Student: The target is 2'-deoxynucleoside 5'-phosphate N-hydrolase 1, with this sequence: MKIYVCHSSGFDFRKELYEPIRNSFLNTKHEFIFPHEKSNEVFNSKEVIPTCDLVIAEISYPSTGLGIELGWANKDKKRIVLIYRKGSKVSRSLRIVSNDFTEYSNEKDLIKKLESALK

The starting binder is a nanobody, numbered sequentially along its chain: QVQLVESGGGLVQAGGSLRLSCAASGFTDDSYAMAWYRQAPGKEREWVAAIAMLTGLTKYADSVKGRFTISRDNAKNTVYLQMNSLKPEDTAVYYCYVRMGGAYWGQGTQVTVSA

Predicted structure:
């Protein structure tokens, strides 16, 4: 699958989200699109999201940009998987865009949860 | 320029063993995973096994669990596939695979398991 990954910039997403996925078997099964892997500049997610099969959103940290991207993905009727770190306070209003809420506790559990969700 | 070179394929009787190698070059980043795929005649490519190069964590397709073992040698950027208890249905071209900005495939090595 071609999978767009969106998130806030409020955490070390390269180390905590991108790197675990790239260094996992999931990276050998799917094509992940990471908007800020090489740059912090604005990514044209509006043009990219329609080309993807699925959207993963890390929602532990709220942001306006994340909300906009989720709005676009929902409008395009993309399947959206919402993931969040154990103990984070997530907005329940996001059920408007997806019923798929998946909690993870650490890097190893993140990969395990994503494997299950991407079946 | 990423290059993948497979070796170790051949003909073997059912119940036998074979060891495949895949040497990778042209990388400057070592945070990646490598996989083996296989393709039997007239069928789609099938994911077989993968290994994370930094951590050594492995994953297997259900059809090969307990019979196949993937391993790595980070000093050589090489992965191996030890195939034991081979069955005729394991007959396929075996491909080494990595994704680093794009999909990269080796040329493939033929494995044939006779009854």
């Amino acid at each position: 699958m071609k999978i767009y990954v969106c998130h806030s910039s409020g955490f070390d997403f390269r180390k905590e989200l991108y790197e675990p996925i790239r260094n996992s078997f999931l990276n050998t099964k799917h094509e992940f699109i990471f908007p800020h892997e090489k740059s912090n500049e604005v990514f044209n997610s509006k043009e990219v999201i329609p080309t993807c099969d699925l959207v993963i959103a890390e929602i532990s940290y709220p942001s306006t940009g994340l909300g906009i991207e989720l709005g676009w993905a929902n409008k395009d009727k993309k399947r959206i998987v919402l993931i969040y770190r154990k103990g984070s306070k997530v907005s329940r209003s996001l059920r408007i865009v997806s019923n798929d809420f998946t909690e993870y506790s650490n890097e190893k559990d993140l990969i395990k949860k994503l494997e299950s969700a991407l079946k | 320029q990423v290059q993948l070179v497979e070796s170790g394929g051949g003909l073997v009787q059912a119940g036998g063993s074979l060891r495949l190698s895949c040497a990778a070059s042209g990388f400057t980043d070592d945070s990646y995973a490598m996989a083996w795929y296989r393709q039997a005649p007239g069928k789609e490519r099938e994911w077989v096994a993968a290994i994370a190069m930094l951590t050594g964590l492995t994953k297997y397709a259900d059809s090969v669990k307990g019979r196949f073992t993937i391993s790595r040698d980070n000093a050589k950027n090489t992965v191996y596939l030890q195939m034991n208890s081979l069955k005729p249905e394991d007959t396929a071209v075996y491909y080494c695979y990595v994704r680093m900005g794009g999909a990269y495939w080796g040329q493939g090595t033929q494995v044939t398991v006779s009854a």

Where do they meet?

Tutor: At a mostly helical patch around target Arg22 to Glu31, with Glu115 nearby. The binder uses all three CDR loops, plus framework Tyr37 and Trp47. Every structure and binding effect here is computed rather than measured. Each round alters the parent, meaning the best design so far.

Student: The first round puts glutamate in place of Ala35 in CDR1 and tyrosine in place of Lys59 in CDR2. Does that strengthen or weaken predicted binding?

Tutor: It weakens it greatly, leaving no reliable pose. In the parent, Ala35 rests against target Thr28, while Lys59 lies on target Phe25 and forms a salt bridge with Glu115. Burying a charge or losing that bridge could each be costly.

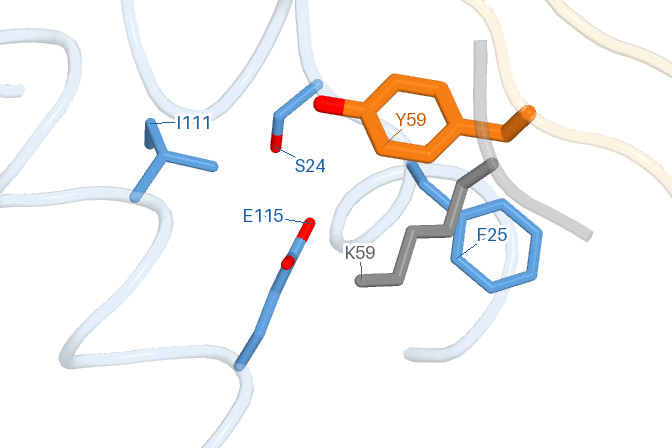
Tyrosine in place of Lys59 near target Phe25 and Glu115, with the old side chain gray, the new one orange and the target blue. The close-ups each come from a single predicted structure, whose polar contacts are dashed; only those that persist from model to model count as bonds in the text.

Student: In which direction does isoleucine in place of Ala52, in CDR2, push binding?

Tutor: Sharply downward in the prediction, with no convincing placement. Ala52 sits against target Asn23, where a bulky, branched side chain probably fits badly.

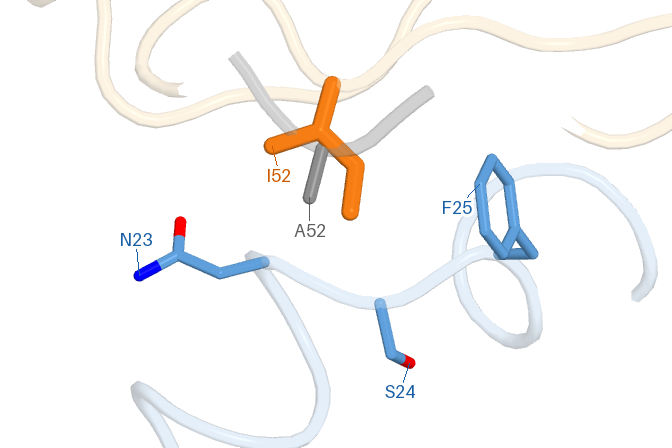
Isoleucine in place of Ala52, beside target Asn23, Ser24 and Phe25.

Student: Is arginine in place of Gly102, in CDR3, worth pursuing?

Tutor: Yes, it is predicted to bind better, and it joins the parent. The contacts don't explain why: neither residue consistently touches the target, and binder Leu54 even loses its contact with target Asn23.

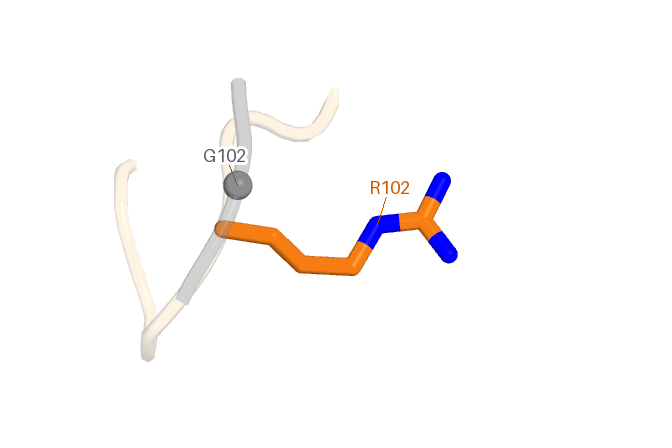
Arginine in place of Gly102, with no target residue close enough to show.

Student: Take phenylalanine in place of Tyr32 in CDR1 and lysine in place of Arg99 in CDR3. Stronger or weaker?

Tutor: Far weaker in the model, with no dependable pose. Tyr32 hydrogen-bonds to target Asn23 through its backbone, which phenylalanine shares. Arg99 lies against target Glu31, so losing its broad, flat tip may matter, but the swaps aren't separated.

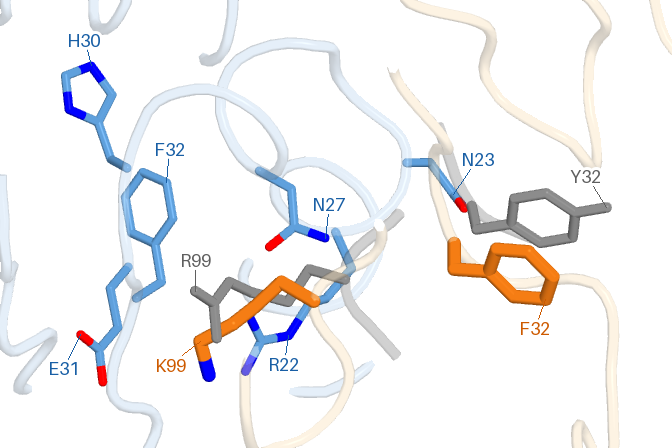
Phenylalanine in place of Tyr32 and lysine in place of Arg99, near target Arg22, Asn23 and Glu31.

Student: Which way does binding go with serine in place of Ala52 and arginine in place of Leu54, both in CDR2?

Tutor: Upward, by prediction, and both are carried forward. Ala52 only grazes target Asn23, whereas serine hydrogen-bonds to its backbone. Arg54 also settles against Asn23, where leucine has no lasting contact. A small hydroxyl and a long polar side chain plausibly suit this polar spot, though either could supply the gain.

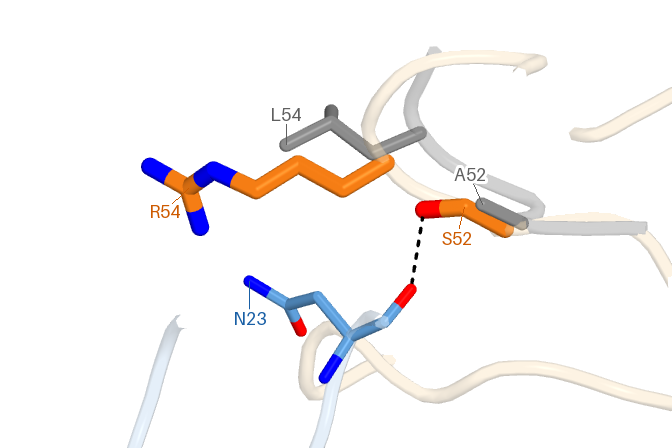
Serine in place of Ala52 and arginine in place of Leu54, beside target Asn23.

Student: Is serine in place of Asp30 in CDR1, with asparagine in place of Ser52, worth following?

Tutor: No, predicted binding is much worse and the pose becomes uncertain. Asp30 has no regular contact, so I suspect the loss of Ser52's bond to the backbone of target Asn23. Asparagine is also polar, but its geometry differs.

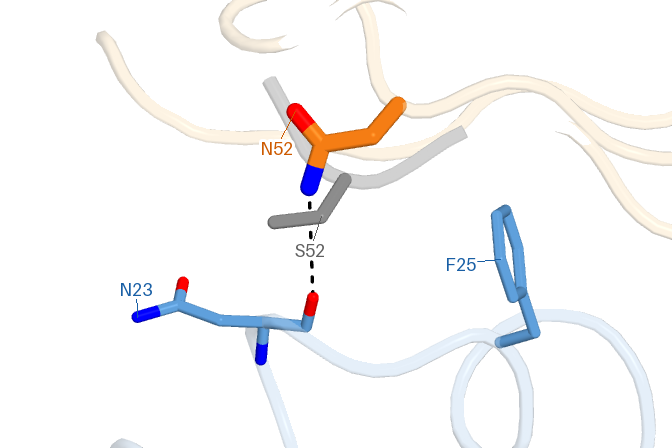
Asparagine in place of Ser52, near target Asn23 and Phe25.

Student: Do asparagine in place of Tyr32 and glycine in place of Ala50, in CDR2, strengthen or weaken binding?

Tutor: They are predicted to weaken it. Either residue at 32 only brushes target Arg22 and Asn23. Ala50's methyl nestles against target Phe25 and Thr28, which glycine hardly reaches. That lost packing may outweigh binder Lys59's added contact with target Glu115.

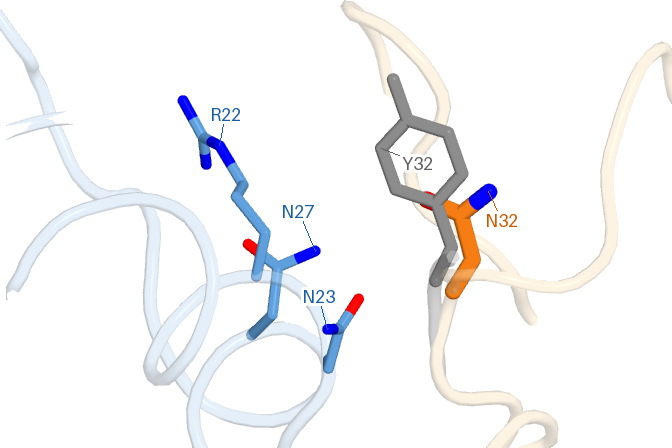
Asparagine in place of Tyr32, near target Arg22, Asn23 and Asn27.

Student: Where do glutamate in place of Tyr32 and histidine in place of Lys59 push binding?

Tutor: Downward, the model says. Glu32 gains a hydrogen bond to target Asn27, but binder Ala33 loses contact with target Ser24. His59 still lies on target Phe25 but lacks the bridge to Glu115, probably because histidine is shorter and mostly uncharged.

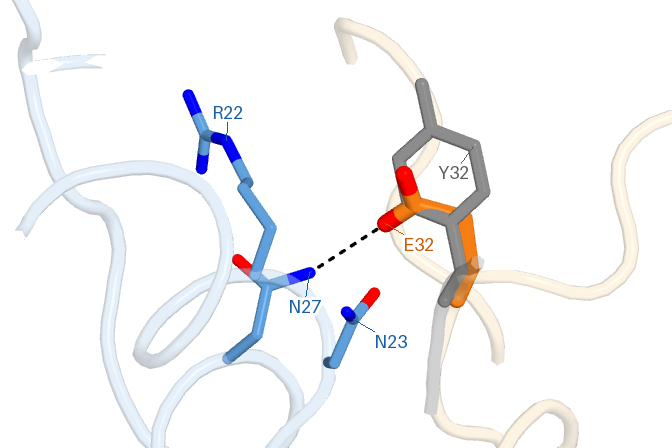
Glutamate in place of Tyr32, near target Arg22, Asn23 and Asn27.

Student: Are phenylalanine in place of Asp29 in CDR1 and isoleucine in place of Met53 in CDR2 worth pursuing?

Tutor: Yes, the pair is predicted to bind better, and both enter the parent. Neither position holds onto the target, before or after. Elsewhere, binder Ser31's backbone gains a hydrogen bond to target Asn23, binder Ala33 meets that same residue, and binder Arg99's backbone bonds to target Asn27. The swaps may act indirectly by reshaping the loops.

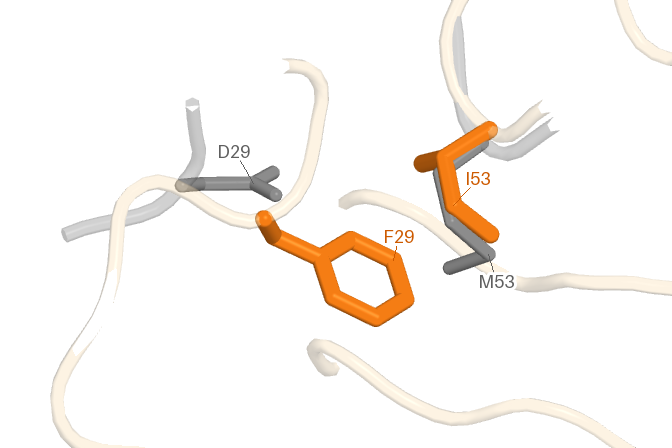
Phenylalanine in place of Asp29 and isoleucine in place of Met53, with no target residue near enough to draw.

Student: Is binding stronger or weaker with proline in place of Ser31, in CDR1, and glycine in place of Ser52?

Tutor: Weaker, as computed. Both serines hydrogen-bond to target Asn23, and both replacements merely skim it. Proline has no backbone NH and glycine no hydroxyl, which may explain that. Binder Arg54 also loses Asn23 and the salt bridge it makes with target Glu107 in this parent.

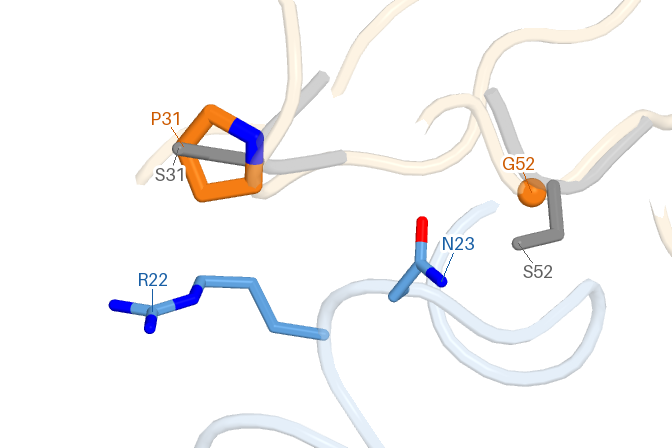
Proline in place of Ser31 and glycine in place of Ser52, near target Arg22 and Asn23.

Student: In which direction does glutamine in place of Ala33, in CDR1, move binding?

Tutor: Steeply downward in the prediction, without a credible pose. Ala33 bonds backbone to backbone with target Arg22 and fits against Asn23 and Ser24. So close an approach probably leaves no room for glutamine.

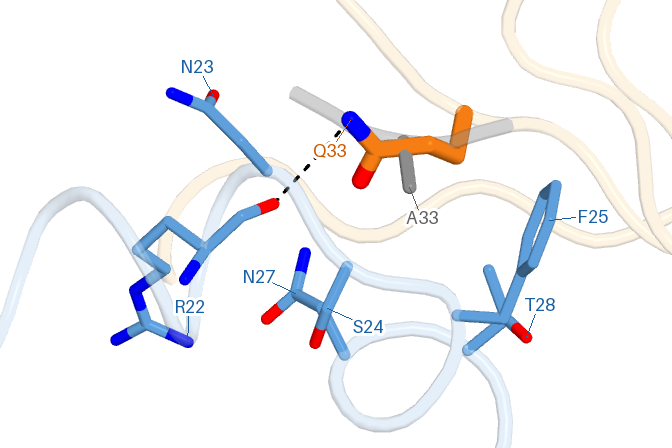
Glutamine in place of Ala33, among target Arg22, Asn23, Ser24 and Thr28.

Student: Is there promise in valine in place of Ala33 with isoleucine in place of Ala35?

Tutor: No, expected binding is far worse, and the binder finds no settled position. The alanines lie against target Asn23, Ser24 and Thr28. Branched side chains could add hydrophobic contact given space, but here one or both probably crowd the target.

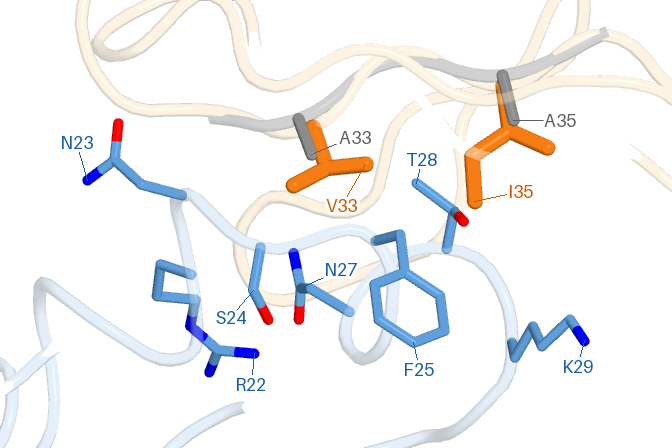
Valine in place of Ala33 and isoleucine in place of Ala35, laid onto the parent's pose near target Ser24 and Thr28.

Student: Does threonine in place of Asp30 strengthen or weaken binding?

Tutor: Neither; predicted binding stays about the same, and the parent stands. Both residues only graze target Asn23. Binder Arg54 gains a hydrogen bond to Asn23, with no clear benefit.

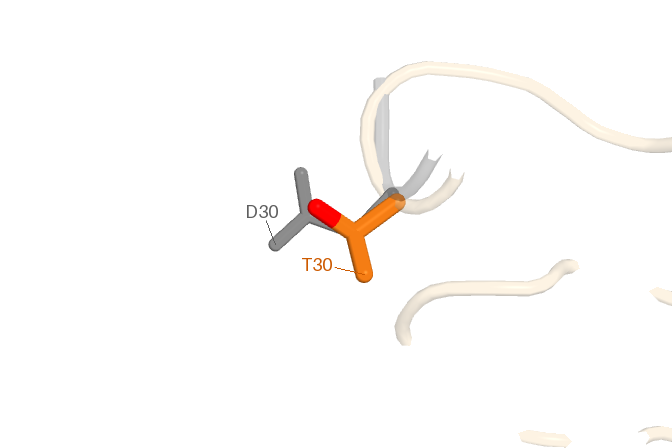
Threonine in place of Asp30, with no target residue close enough to show.

Student: Which way do arginine in place of Ser52 and lysine in place of Arg99 send binding?

Tutor: Far downward in the model, with no trustworthy pose. Arginine may be too large where Ser52 bonds to target Asn23, and lysine may disturb Arg99's contacts with target Asn27 and Glu31. Both Lys99 variants fare badly, but each carries a second swap.

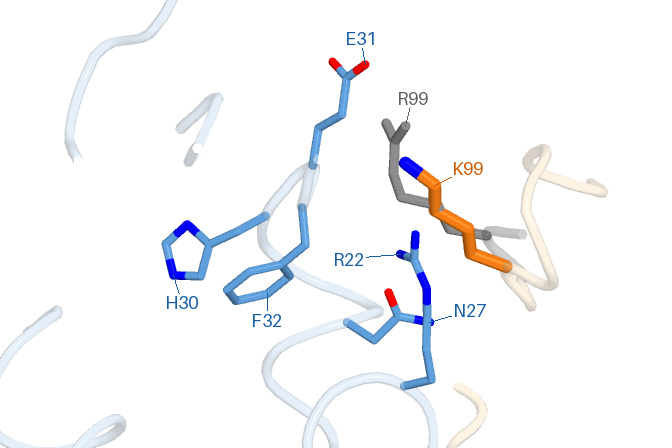
Lysine in place of Arg99, near target Asn27, His30 and Glu31.

Student: Is serine in place of Ala33, with leucine in place of Tyr97 in CDR3, worth keeping?

Tutor: No, it is predicted to bind worse. Ser33 keeps alanine's contacts and adds hydrogen bonds to the backbones of target Arg22 and Ser24. Leu97 touches target Thr28, as tyrosine does, and binder Arg99 gains contacts with target Asn27 and His30. The contacts don't explain the decline, and extra hydrogen bonds evidently guarantee nothing.

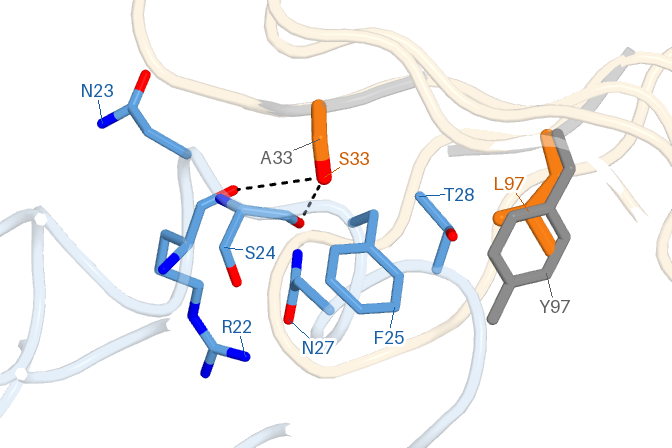
Serine in place of Ala33 and leucine in place of Tyr97, near target Arg22, Ser24 and Thr28.

Student: Does asparagine in place of Asp30 make binding stronger or weaker?

Tutor: Neither; the prediction is about level, so aspartate stays. Each scarcely touches target Asn23, suggesting that charge matters little here.

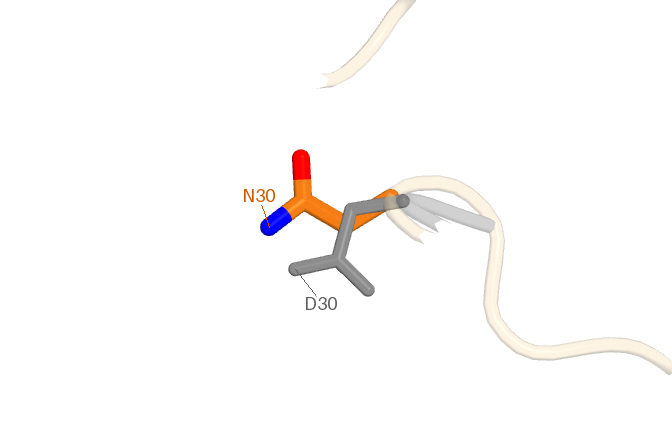
Asparagine in place of Asp30, with no target residue within drawing range.

Student: Where does glutamine in place of Ser52 push binding?

Tutor: Downward, by prediction. Glutamine trades serine's bond to target Asn23 for packing on Ser24 and Phe25, and binder Leu57 also meets Phe25. But binder Ala33 and Arg54 lose Asn23, and the bridge to target Glu107 goes. A longer side chain can evidently fit, apparently at its neighbours' expense.

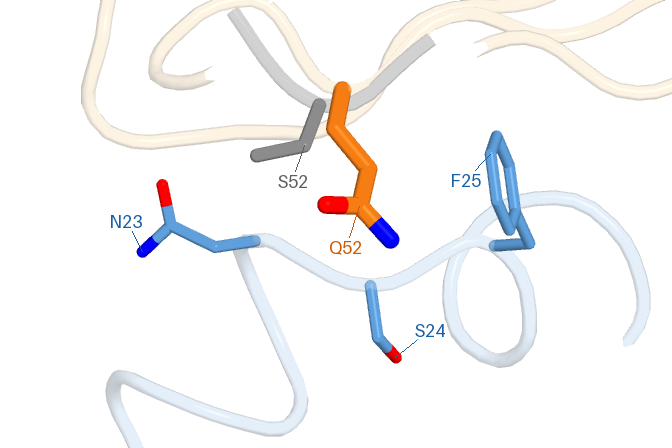
Glutamine in place of Ser52, beside target Asn23, Ser24 and Phe25.

Student: Is glutamine in place of Ser31, with glycine in place of Ser52, worth pursuing?

Tutor: No, modelled binding is worse. Both hydrogen bonds to target Asn23 fade to glancing contact, and binder Arg54 slips off it too. Glutamine has an ordinary backbone, unlike proline, so suspicion falls on the Gly52 both variants share, though it never appears alone.

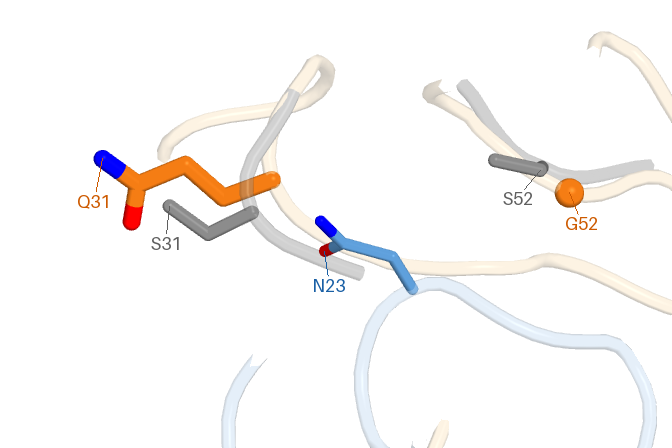
Glutamine in place of Ser31 and glycine in place of Ser52, near target Asn23.

Student: Does isoleucine in place of Arg54 strengthen or weaken binding?

Tutor: It is predicted to weaken it greatly. Arginine lies along target Asn23 and pairs with Glu107, while the short, uncharged isoleucine holds neither. Binder Ile53 picks up Asn23, but binder Ser31, Ala33 and Ser52 lose their contacts with it. Arg54 seems to steady that whole cluster.

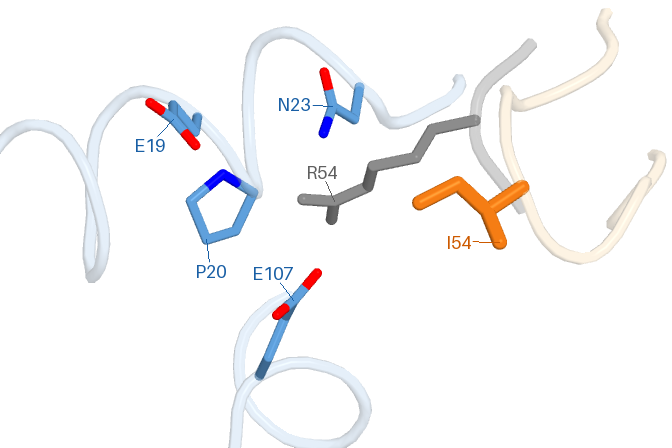
Isoleucine in place of Arg54, near target Glu19, Pro20, Asn23 and Glu107.

Student: Which design is best overall?

Tutor: The one carrying Phe29, Ser52, Ile53, Arg54 and Arg102. It is predicted to bind far better than the start, with a confidently modelled interface: QVQLVESGGGLVQAGGSLRLSCAASGFTFDSYAMAWYRQAPGKEREWVAAISIRTGLTKYADSVKGRFTISRDNAKNTVYLQMNSLKPEDTAVYYCYVRMGRAYWGQGTQVTVSA

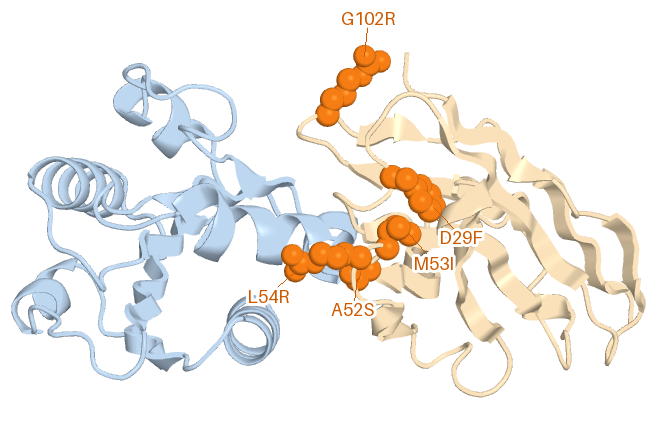
The final complex, with the target pale blue, the binder pale orange and the side chains that differ from the start as orange spheres.

Student: So what does this target want from a binder?

Tutor: The predictions favor surrounding target Asn23 with binder Ser31's backbone, a small hydroxyl at 52 and a long, positive arginine at 54 that reaches target Glu107. They also favor Lys59, which spans target Phe25 and Glu115, and keeping Arg99 beside target Asn27 and Glu31.

Along target Ser24, Phe25 and Thr28, they favor alanines at binder 33, 35 and 50, with binder Tyr37, Trp47 and Tyr97 gathered around Thr28. The evidence for 35, 50, 59, 97 and 99 comes only from paired swaps, and Tyr37 and Trp47 are untested.

Binder position 30 tolerates threonine or asparagine, and swaps outside the contact surface can help. The predictions argue against bulk at 33 or 35, replacing serine at 52, stripping away side chains at 50, and giving up either salt bridge.